# Side-chain chemistry of a minibinder against a Suppressor of fused-like protein

A site that mixes hydrophobic side chains, charged groups and exposed backbone poses a chemical problem: a binder must cover the greasy parts while compensating polar groups for the water they lose. Here the site belonged to a Suppressor of fused-like domain-containing protein from Archangiaceae, and its partner was a 66-residue minibinder. All structures and binding effects were predicted by computation, not measured.

Target sequence: MLPSKEDLIATVRKYYNSSNAFMFTTEPSPETKRHDDIWKQWIAHMEPWYAFRDELRSALPDYTIGETYPSMDGGPRCMVYLPKESWFPQSNWDVVGCVSLLAPVYFVYGVEWDYIDGRRQNFRASFEQPPPNMAWPDQVVAMTIEKMFGFSAFPRELAETPVPLYAGLLEPSETTLFHTLFTSDPSNIP

Starting binder sequence: VTKEERLLYLKEQAKRNGPIPGEVFLEGGMPSERAKEDVRFLIEEGYDPKDFYSAEALEIILKAME

A model of the two together, with the target as the first chain:
Amino acid sequence: MLPSKEDLIATVRKYYNSSNAFMFTTEPSPETKRHDDIWKQWIAHMEPWYAFRDELRSALPDYTIGETYPSMDGGPRCMVYLPKESWFPQSNWDVVGCVSLLAPVYFVYGVEWDYIDGRRQNFRASFEQPPPNMAWPDQVVAMTIEKMFGFSAFPRELAETPVPLYAGLLEPSETTLFHTLFTSDPSNIP
Amino acid sequence: VTKEERLLYLKEQAKRNGPIPGEVFLEGGMPSERAKEDVRFLIEEGYDPKDFYSAEALEIILKAME
């Protein structure tokens, strides 16, 4: 069941505050304590994530699968890369699947980057449709998350909804619903 | 983001999460660009990155920075 926009806003307000960044205080707010508790519970029970990662590798054998774990301001993410011999000088697209710690929603987005002088650079997150060569991995990630977690797709049109809260290193004027549900630093991938 | 805010974030991240585990590729791990930028920042500000990362993570990050 997909939570409403208002339900999601009410939820993230339980775990982030508008007064100060949680990592910069000596006394954690009630919101910060609640977030830390959920994070600890997730870290203690990563077996479903590992099963998902393994299933994804089996479903996408021609791709490289990466991951990040939940951080102080986000949930776990998986990344699907083209093999290095297929990289372009510009506009490579990695499929990124993310699962919320705070609500039963997920999102699949892209990180574009350039490969210039042997280095990946100019990383930028995109909520647009993937290019044709990454459409299938995008679909597989979404289907696999729904199959294995039972989470609902977070609507793209809600991603940039302003929520004036401190998330990660973002100031309230920069923070969106996506940042609080999934990651404050979407372009930062391995 | 100020330098002080970035430093406090890195200290809390190290305390809470331990080594940054998210730079894993099947082909031997590649750190994110942010991890490299953060290690460079720590060095430039006079901090020892060994206080923020495990020996394993730091070895991978430093090699990718060469």

Each mutant was compared with the parent sequence, meaning the best design up to that point. Residues belong to the binder unless assigned to the target.

1. The predicted grip of the p.Pro21Arg mutant on the target neither tightened nor loosened. Neither residue made a steady target contact from this loop position, so the added charge had no evident partner. Elsewhere, Glu5 came near the like-charged target Glu171. The parent sequence was kept.

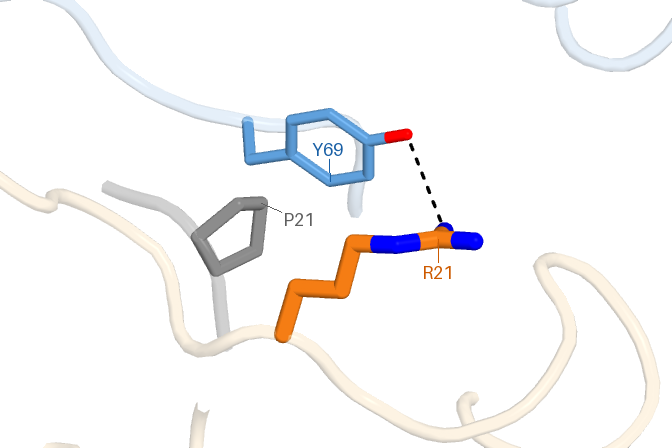
Close-up of p.Pro21Arg with target Tyr69, showing the old side chain in gray, the new one in orange and the target in blue. Here and below, any dashes link polar atoms that lie close in one sampled model; the text follows the consensus of the predictions, so the two can differ.

2. With p.Glu5Gln/p.Glu33Gln introduced, predicted affinity rose sharply. In helix 1, residue 5 exchanged packing against target Phe24 for glancing contacts with target Met23, Leu169 and Glu171. In helix 2, residue 33 stayed against target Phe123 and added backbone hydrogen bonds to target Asn188 and Ile189. The backbones of Gly22 and Arg34 also bonded to target Tyr69 and Asn188, respectively, although Arg16 lost its salt bridge to target Asp36. Removing negative charge may have eased repulsion, but neither mutation was tested alone. This mutant became the parent sequence.

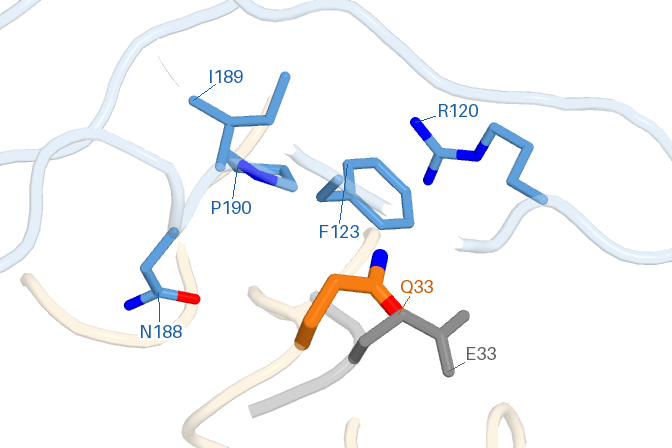
p.Glu33Gln with target Phe123, Asn188 and Ile189.

3. Consider p.Gly22Leu/p.Glu27Asp, which severely hurt predicted binding. In the parent, Gly22 bonded backbone to backbone with target Tyr69, and Glu27 formed a salt bridge with target Arg57. The mutant could not be placed reliably and was dropped. Leucine may have restricted the loop's shape, or the shorter aspartate may have reached the arginine poorly.

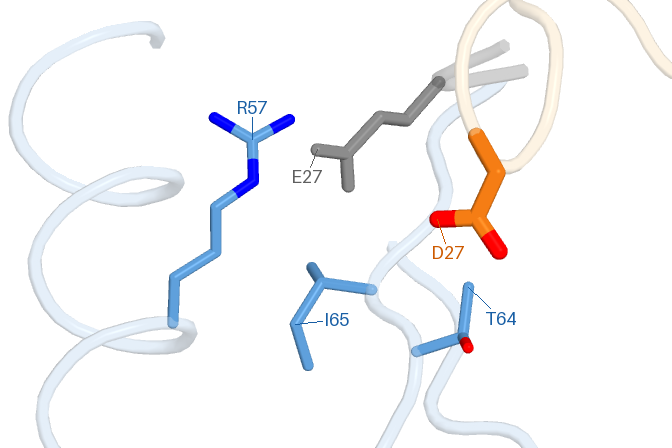
p.Glu27Asp, laid onto the parent's pose, with target Arg57, Thr64 and Ile65.

4. The modelled grip of p.Glu4Ile/p.Tyr9Ser/p.Glu12Phe loosened greatly. Glu4 had no lasting contact, but Tyr9 had rested against target Met72, Gly168 and Leu169, and Glu12 against the same methionine. No dependable binding arrangement emerged, and the parent stood. Losing the tyrosine ring was a plausible cause, though inseparable from the other changes.

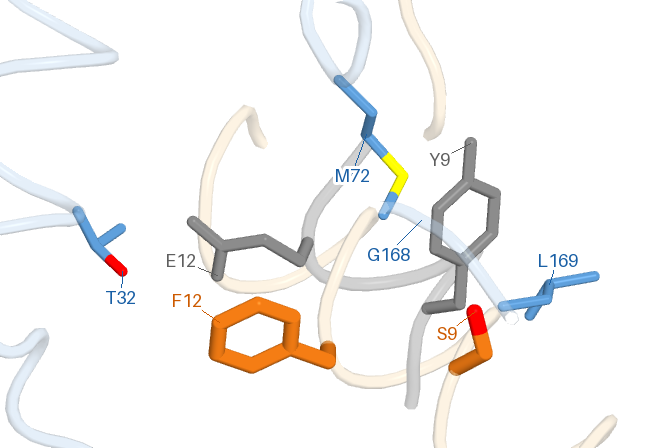
p.Tyr9Ser/p.Glu12Phe with target Thr32, Met72, Gly168 and Leu169.

5. With p.Ile20Asn introduced, computed affinity held steady. Ile20 had leaned on target Ile43, whereas asparagine found no regular partner, suggesting that this hydrophobic contact contributed little. Isoleucine was retained.

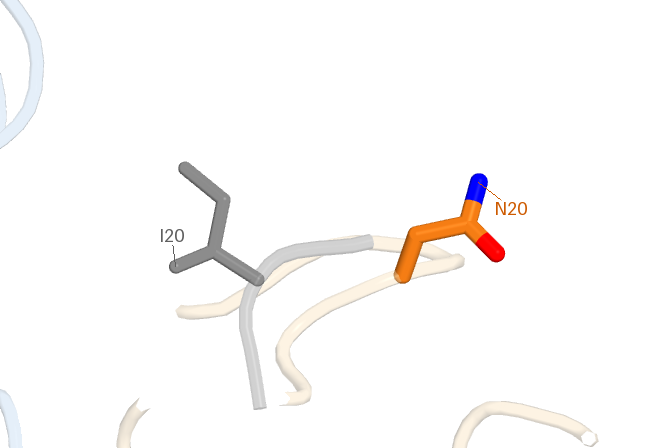
p.Ile20Asn, with the old binder laid onto the new pose and no target residue close enough to draw.

6. Take p.Gln13Lys, which left predicted binding about the same. Lysine packed against target Met72, which glutamine had only grazed, and Gln5 met target Phe24. Arg16 regained its salt bridge to target Asp36 but lost its hydrogen bond to the backbone of target Ser71. These changes may have offset one another, and the mutation was not adopted.

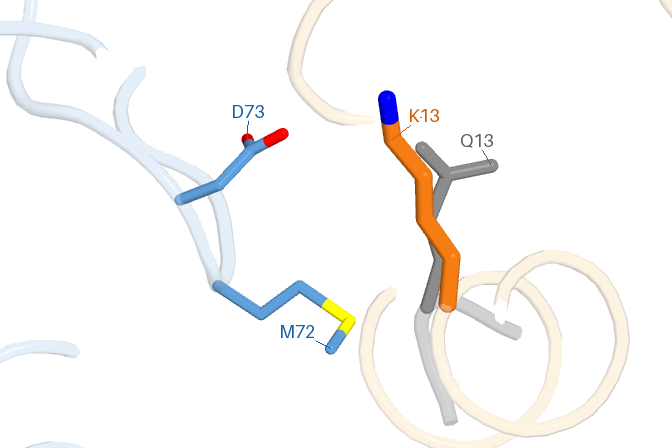
p.Gln13Lys with target Met72 and Asp73.

7. The predicted grip of p.Gln13Ile loosened. Like lysine, isoleucine packed against target Met72, with the same changes at Gln5 and Arg16. This time Tyr9 also reached target Met23, while Glu12 left target Met72. A β-branched side chain may have fitted this helical position less well than flexible glutamine or lysine. Gln13 stayed.

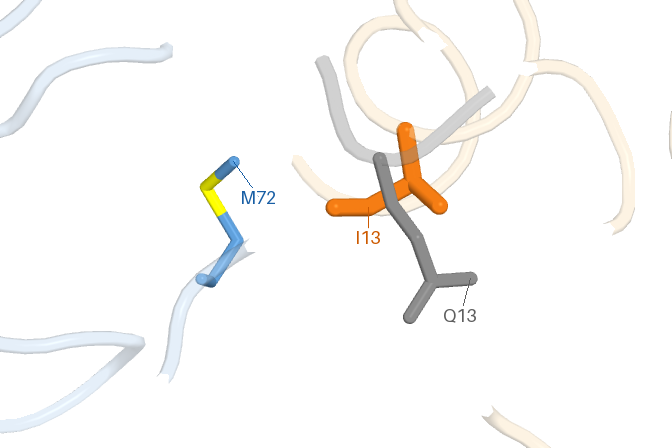
p.Gln13Ile with target Met72.

8. With p.Arg16Ser/p.Glu27Tyr/p.Gln33Tyr introduced, expected affinity fell steeply. Arg16 had engaged target Ser71 and Met72, Glu27 had paired with target Arg57, and Gln33 had met target Phe123, Asn188 and Ile189. Three parts of the interface were thus altered together, and no trustworthy complex remained to show which mattered most. The mutant was discarded.

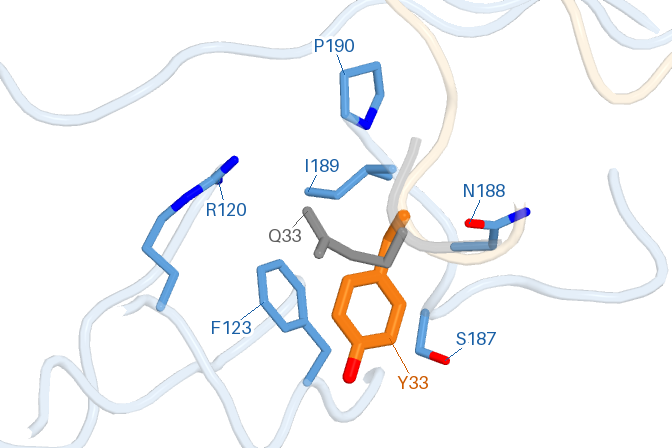
p.Gln33Tyr with target Phe123, Asn188 and Ile189.

9. Turn to p.Arg16Asn/p.Glu23Met/p.Arg34Asn, which hurt predicted binding. Residue 16 gave up target Ser71 and Met72 and merely brushed target Asp36 and Ile43. Residue 23 left target Pro70 for faint contacts with target Glu67 and Thr68. Asn34 still held target Asp185, but through a hydrogen bond instead of a salt bridge. The binder also shifted, separating Glu27 from target Arg57 and Leu26 from target Pro190. Lost charge pairing may have contributed, and the parent was kept.

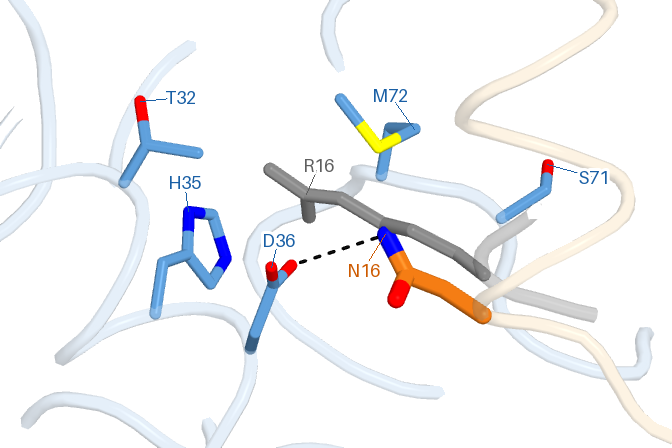
p.Arg16Asn with target His35, Asp36, Ser71 and Met72.

10. The computed grip of p.Val1Pro loosened drastically. Valine had lain against target Leu169, while the proline mutant had no reliable placement. Its rigid ring may have suited that contact poorly, although one contact hardly explained so large an effect. Val1 remained.

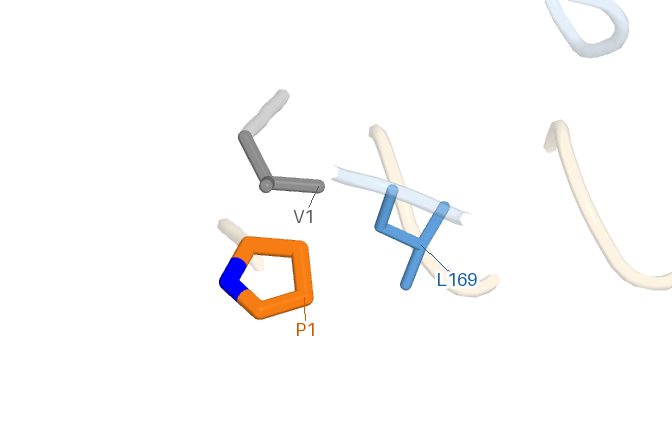
p.Val1Pro with target Leu169.

11. With p.Leu8Ala/p.Asn17Met/p.Phe25Asp introduced, predicted affinity rose. Ala8 preserved the contact with target Met23. Residue 17 traded a hydrogen bond to target Ser71 for packing against target Ile43, Tyr69 and Ser71, a reasonable setting for methionine. Residue 25 left target Tyr69, settled against target Gly66 and Pro190, and hydrogen-bonded to the backbone of target Glu67 despite their like charges. Arg16 gained a bond to target His35, while Leu26 left target Pro190. Credit could not be divided, and all three mutations entered the parent sequence.

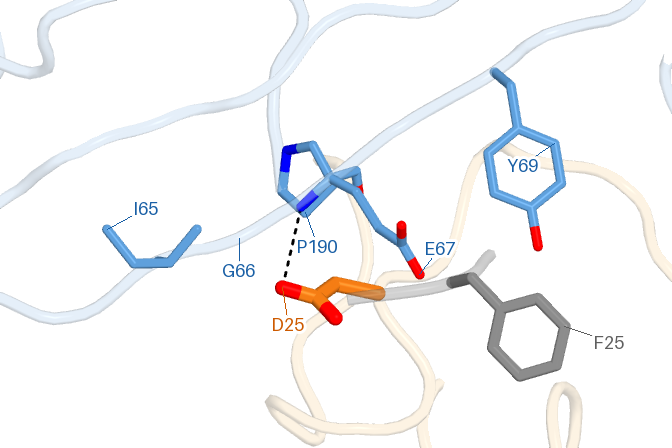
p.Phe25Asp with target Gly66, Glu67, Tyr69 and Pro190.

12. Consider p.Asp25Glu, which weakened modelled binding. Glutamate lay against target Tyr69 and Pro190 but lost the bond to the backbone of target Glu67. Arg16 also lost its bonds to target His35 and Ser71, and Glu23 left target Pro70. Since the charge was unchanged, the extra methylene probably misplaced the carboxylate. Asp25 was retained.

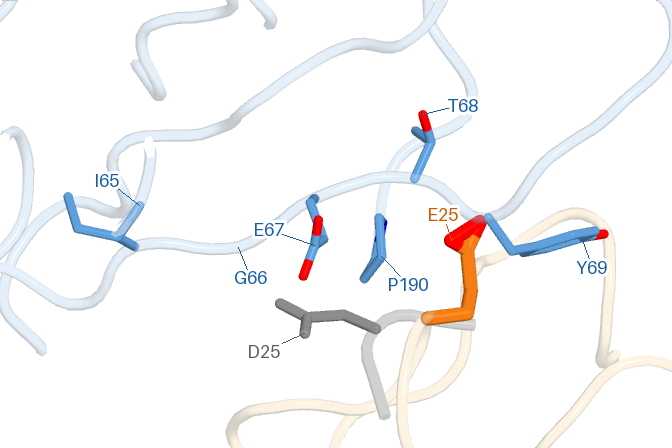
p.Asp25Glu with target Gly66, Glu67, Tyr69 and Pro190.

13. The predicted grip of p.Val1Leu/p.Gln13His loosened greatly. Leu1 kept the contact with target Leu169, His13 turned a slight touch on target Ser71 into a hydrogen bond, and Arg16 gained a salt bridge to target Asp36. These contacts did not explain the loss. Neither mutation was carried forward.

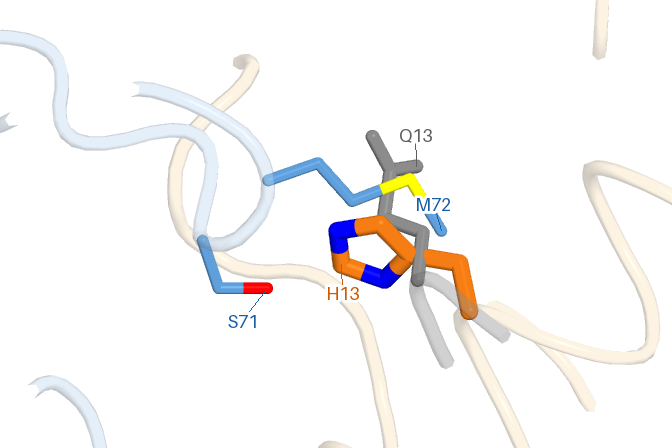
p.Gln13His with target Ser71 and Met72.

14. With p.Ile20Ser/p.Gly28Ala/p.Met30Leu introduced, computed affinity stayed level. Ser20 gave up isoleucine's contact with target Tyr69, Ala28 made no more steady contact than glycine, and Leu30 covered target Tyr81 and Pro190 as methionine had. Glu23 lost its packing against target Pro70. The loop appeared to tolerate this combination, but the parent stood.

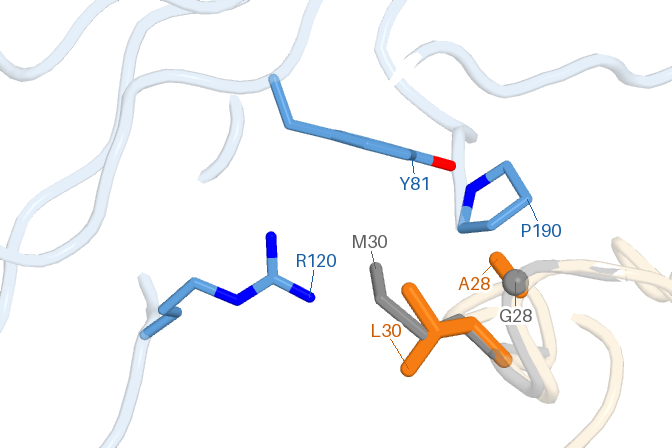
p.Gly28Ala/p.Met30Leu with target Tyr81, Arg120 and Pro190.

15. Take p.Gly28Leu, which helped predicted binding. Where glycine had no steady contact, leucine packed against Thr64 on a target strand. Its length probably bridged a gap that alanine had not spanned. This mutant became the parent sequence.

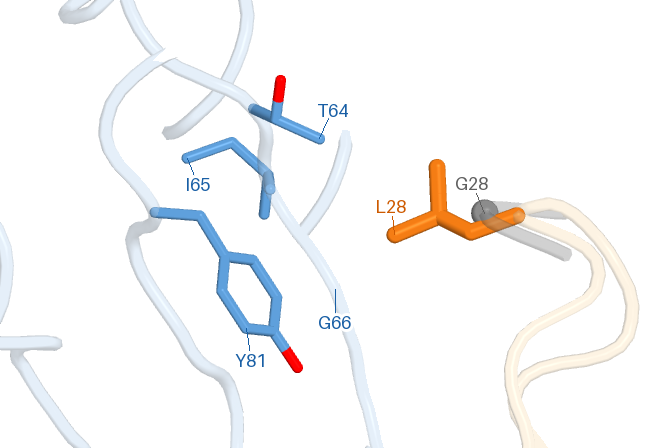
p.Gly28Leu with target Thr64, Ile65, Gly66 and Tyr81.

16. The modelled grip of p.Ala8Leu/p.Asp25Val/p.Met30Leu loosened. Packing expanded: Leu8 added target Phe24, Val25 added target Gly66 and Tyr81, and Leu30 added target Trp87 and Arg120. However, residue 25 lost its bond to the backbone of target Glu67, Gly22 lost its bond to target Tyr69, and Glu23 left target Pro70. Glu12 also approached the like-charged target Asp36. The added packing apparently failed to repay these costs, and the mutant was set aside.

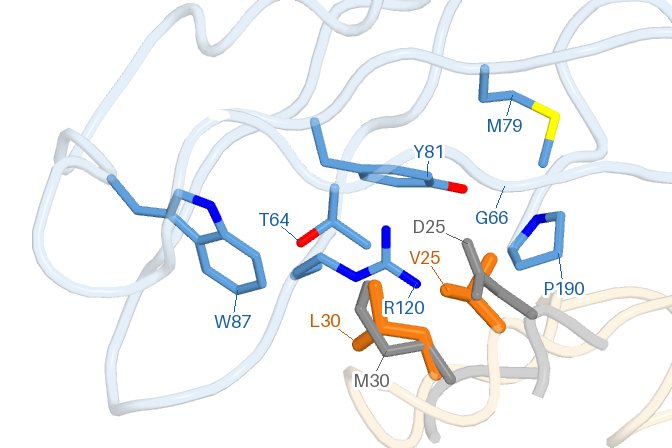
p.Asp25Val/p.Met30Leu, with the old binder laid onto the new pose, beside target Gly66, Tyr81, Trp87, Arg120 and Pro190.

The best design overall was mutant 15, carrying p.Glu5Gln/p.Leu8Ala/p.Asn17Met/p.Phe25Asp/p.Gly28Leu/p.Glu33Gln. Its interface was modelled with confidence, and its predicted binding was far better than that of the starting binder.

Its sequence: VTKEQRLAYLKEQAKRMGPIPGEVDLELGMPSQRAKEDVRFLIEEGYDPKDFYSAEALEIILKAME

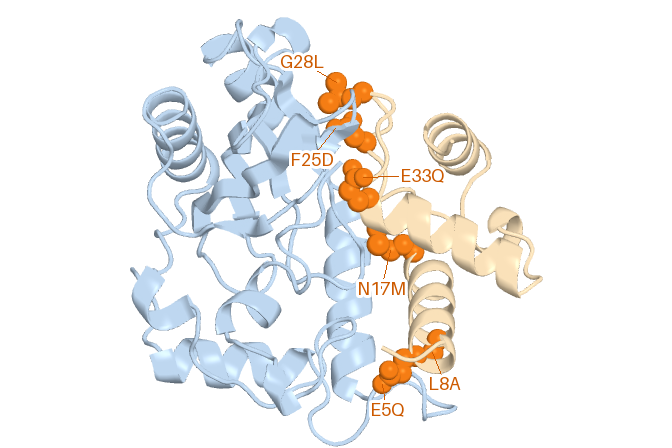
The whole final complex, with the target in pale blue, the binder in pale orange and side chains that differ from the start as orange spheres.

What did this target want from a binder? Around helix 1, the predictions favored packing: Val1 and aromatic Tyr9 against target Leu169, Tyr9, Glu12 and Arg16 around target Met72, and Met17 against target Ile43. They preferred neutral glutamines to glutamates at positions 5 and 33, tested as a pair. In the loop, they favored Gly22 bonded to the backbone of target Tyr69, short Asp25 bonded to the backbone of target Glu67, Leu28 against target Thr64, and a hydrophobic residue 30 over target Tyr81 and Pro190. The best model also paired acidic Glu27 with target Arg53 and Arg57, and basic Arg34 with target Asp185, although neither position was varied alone.

Positions 20 and 21 tolerated the changes tried. The predictions disfavored proline at 1, isoleucine at 13, glutamate at 25 and Leu1 combined with His13, along with combinations that removed Tyr9, Gly22 or the charged anchors, or that traded hydrogen bonds to the target's backbone for hydrophobic bulk.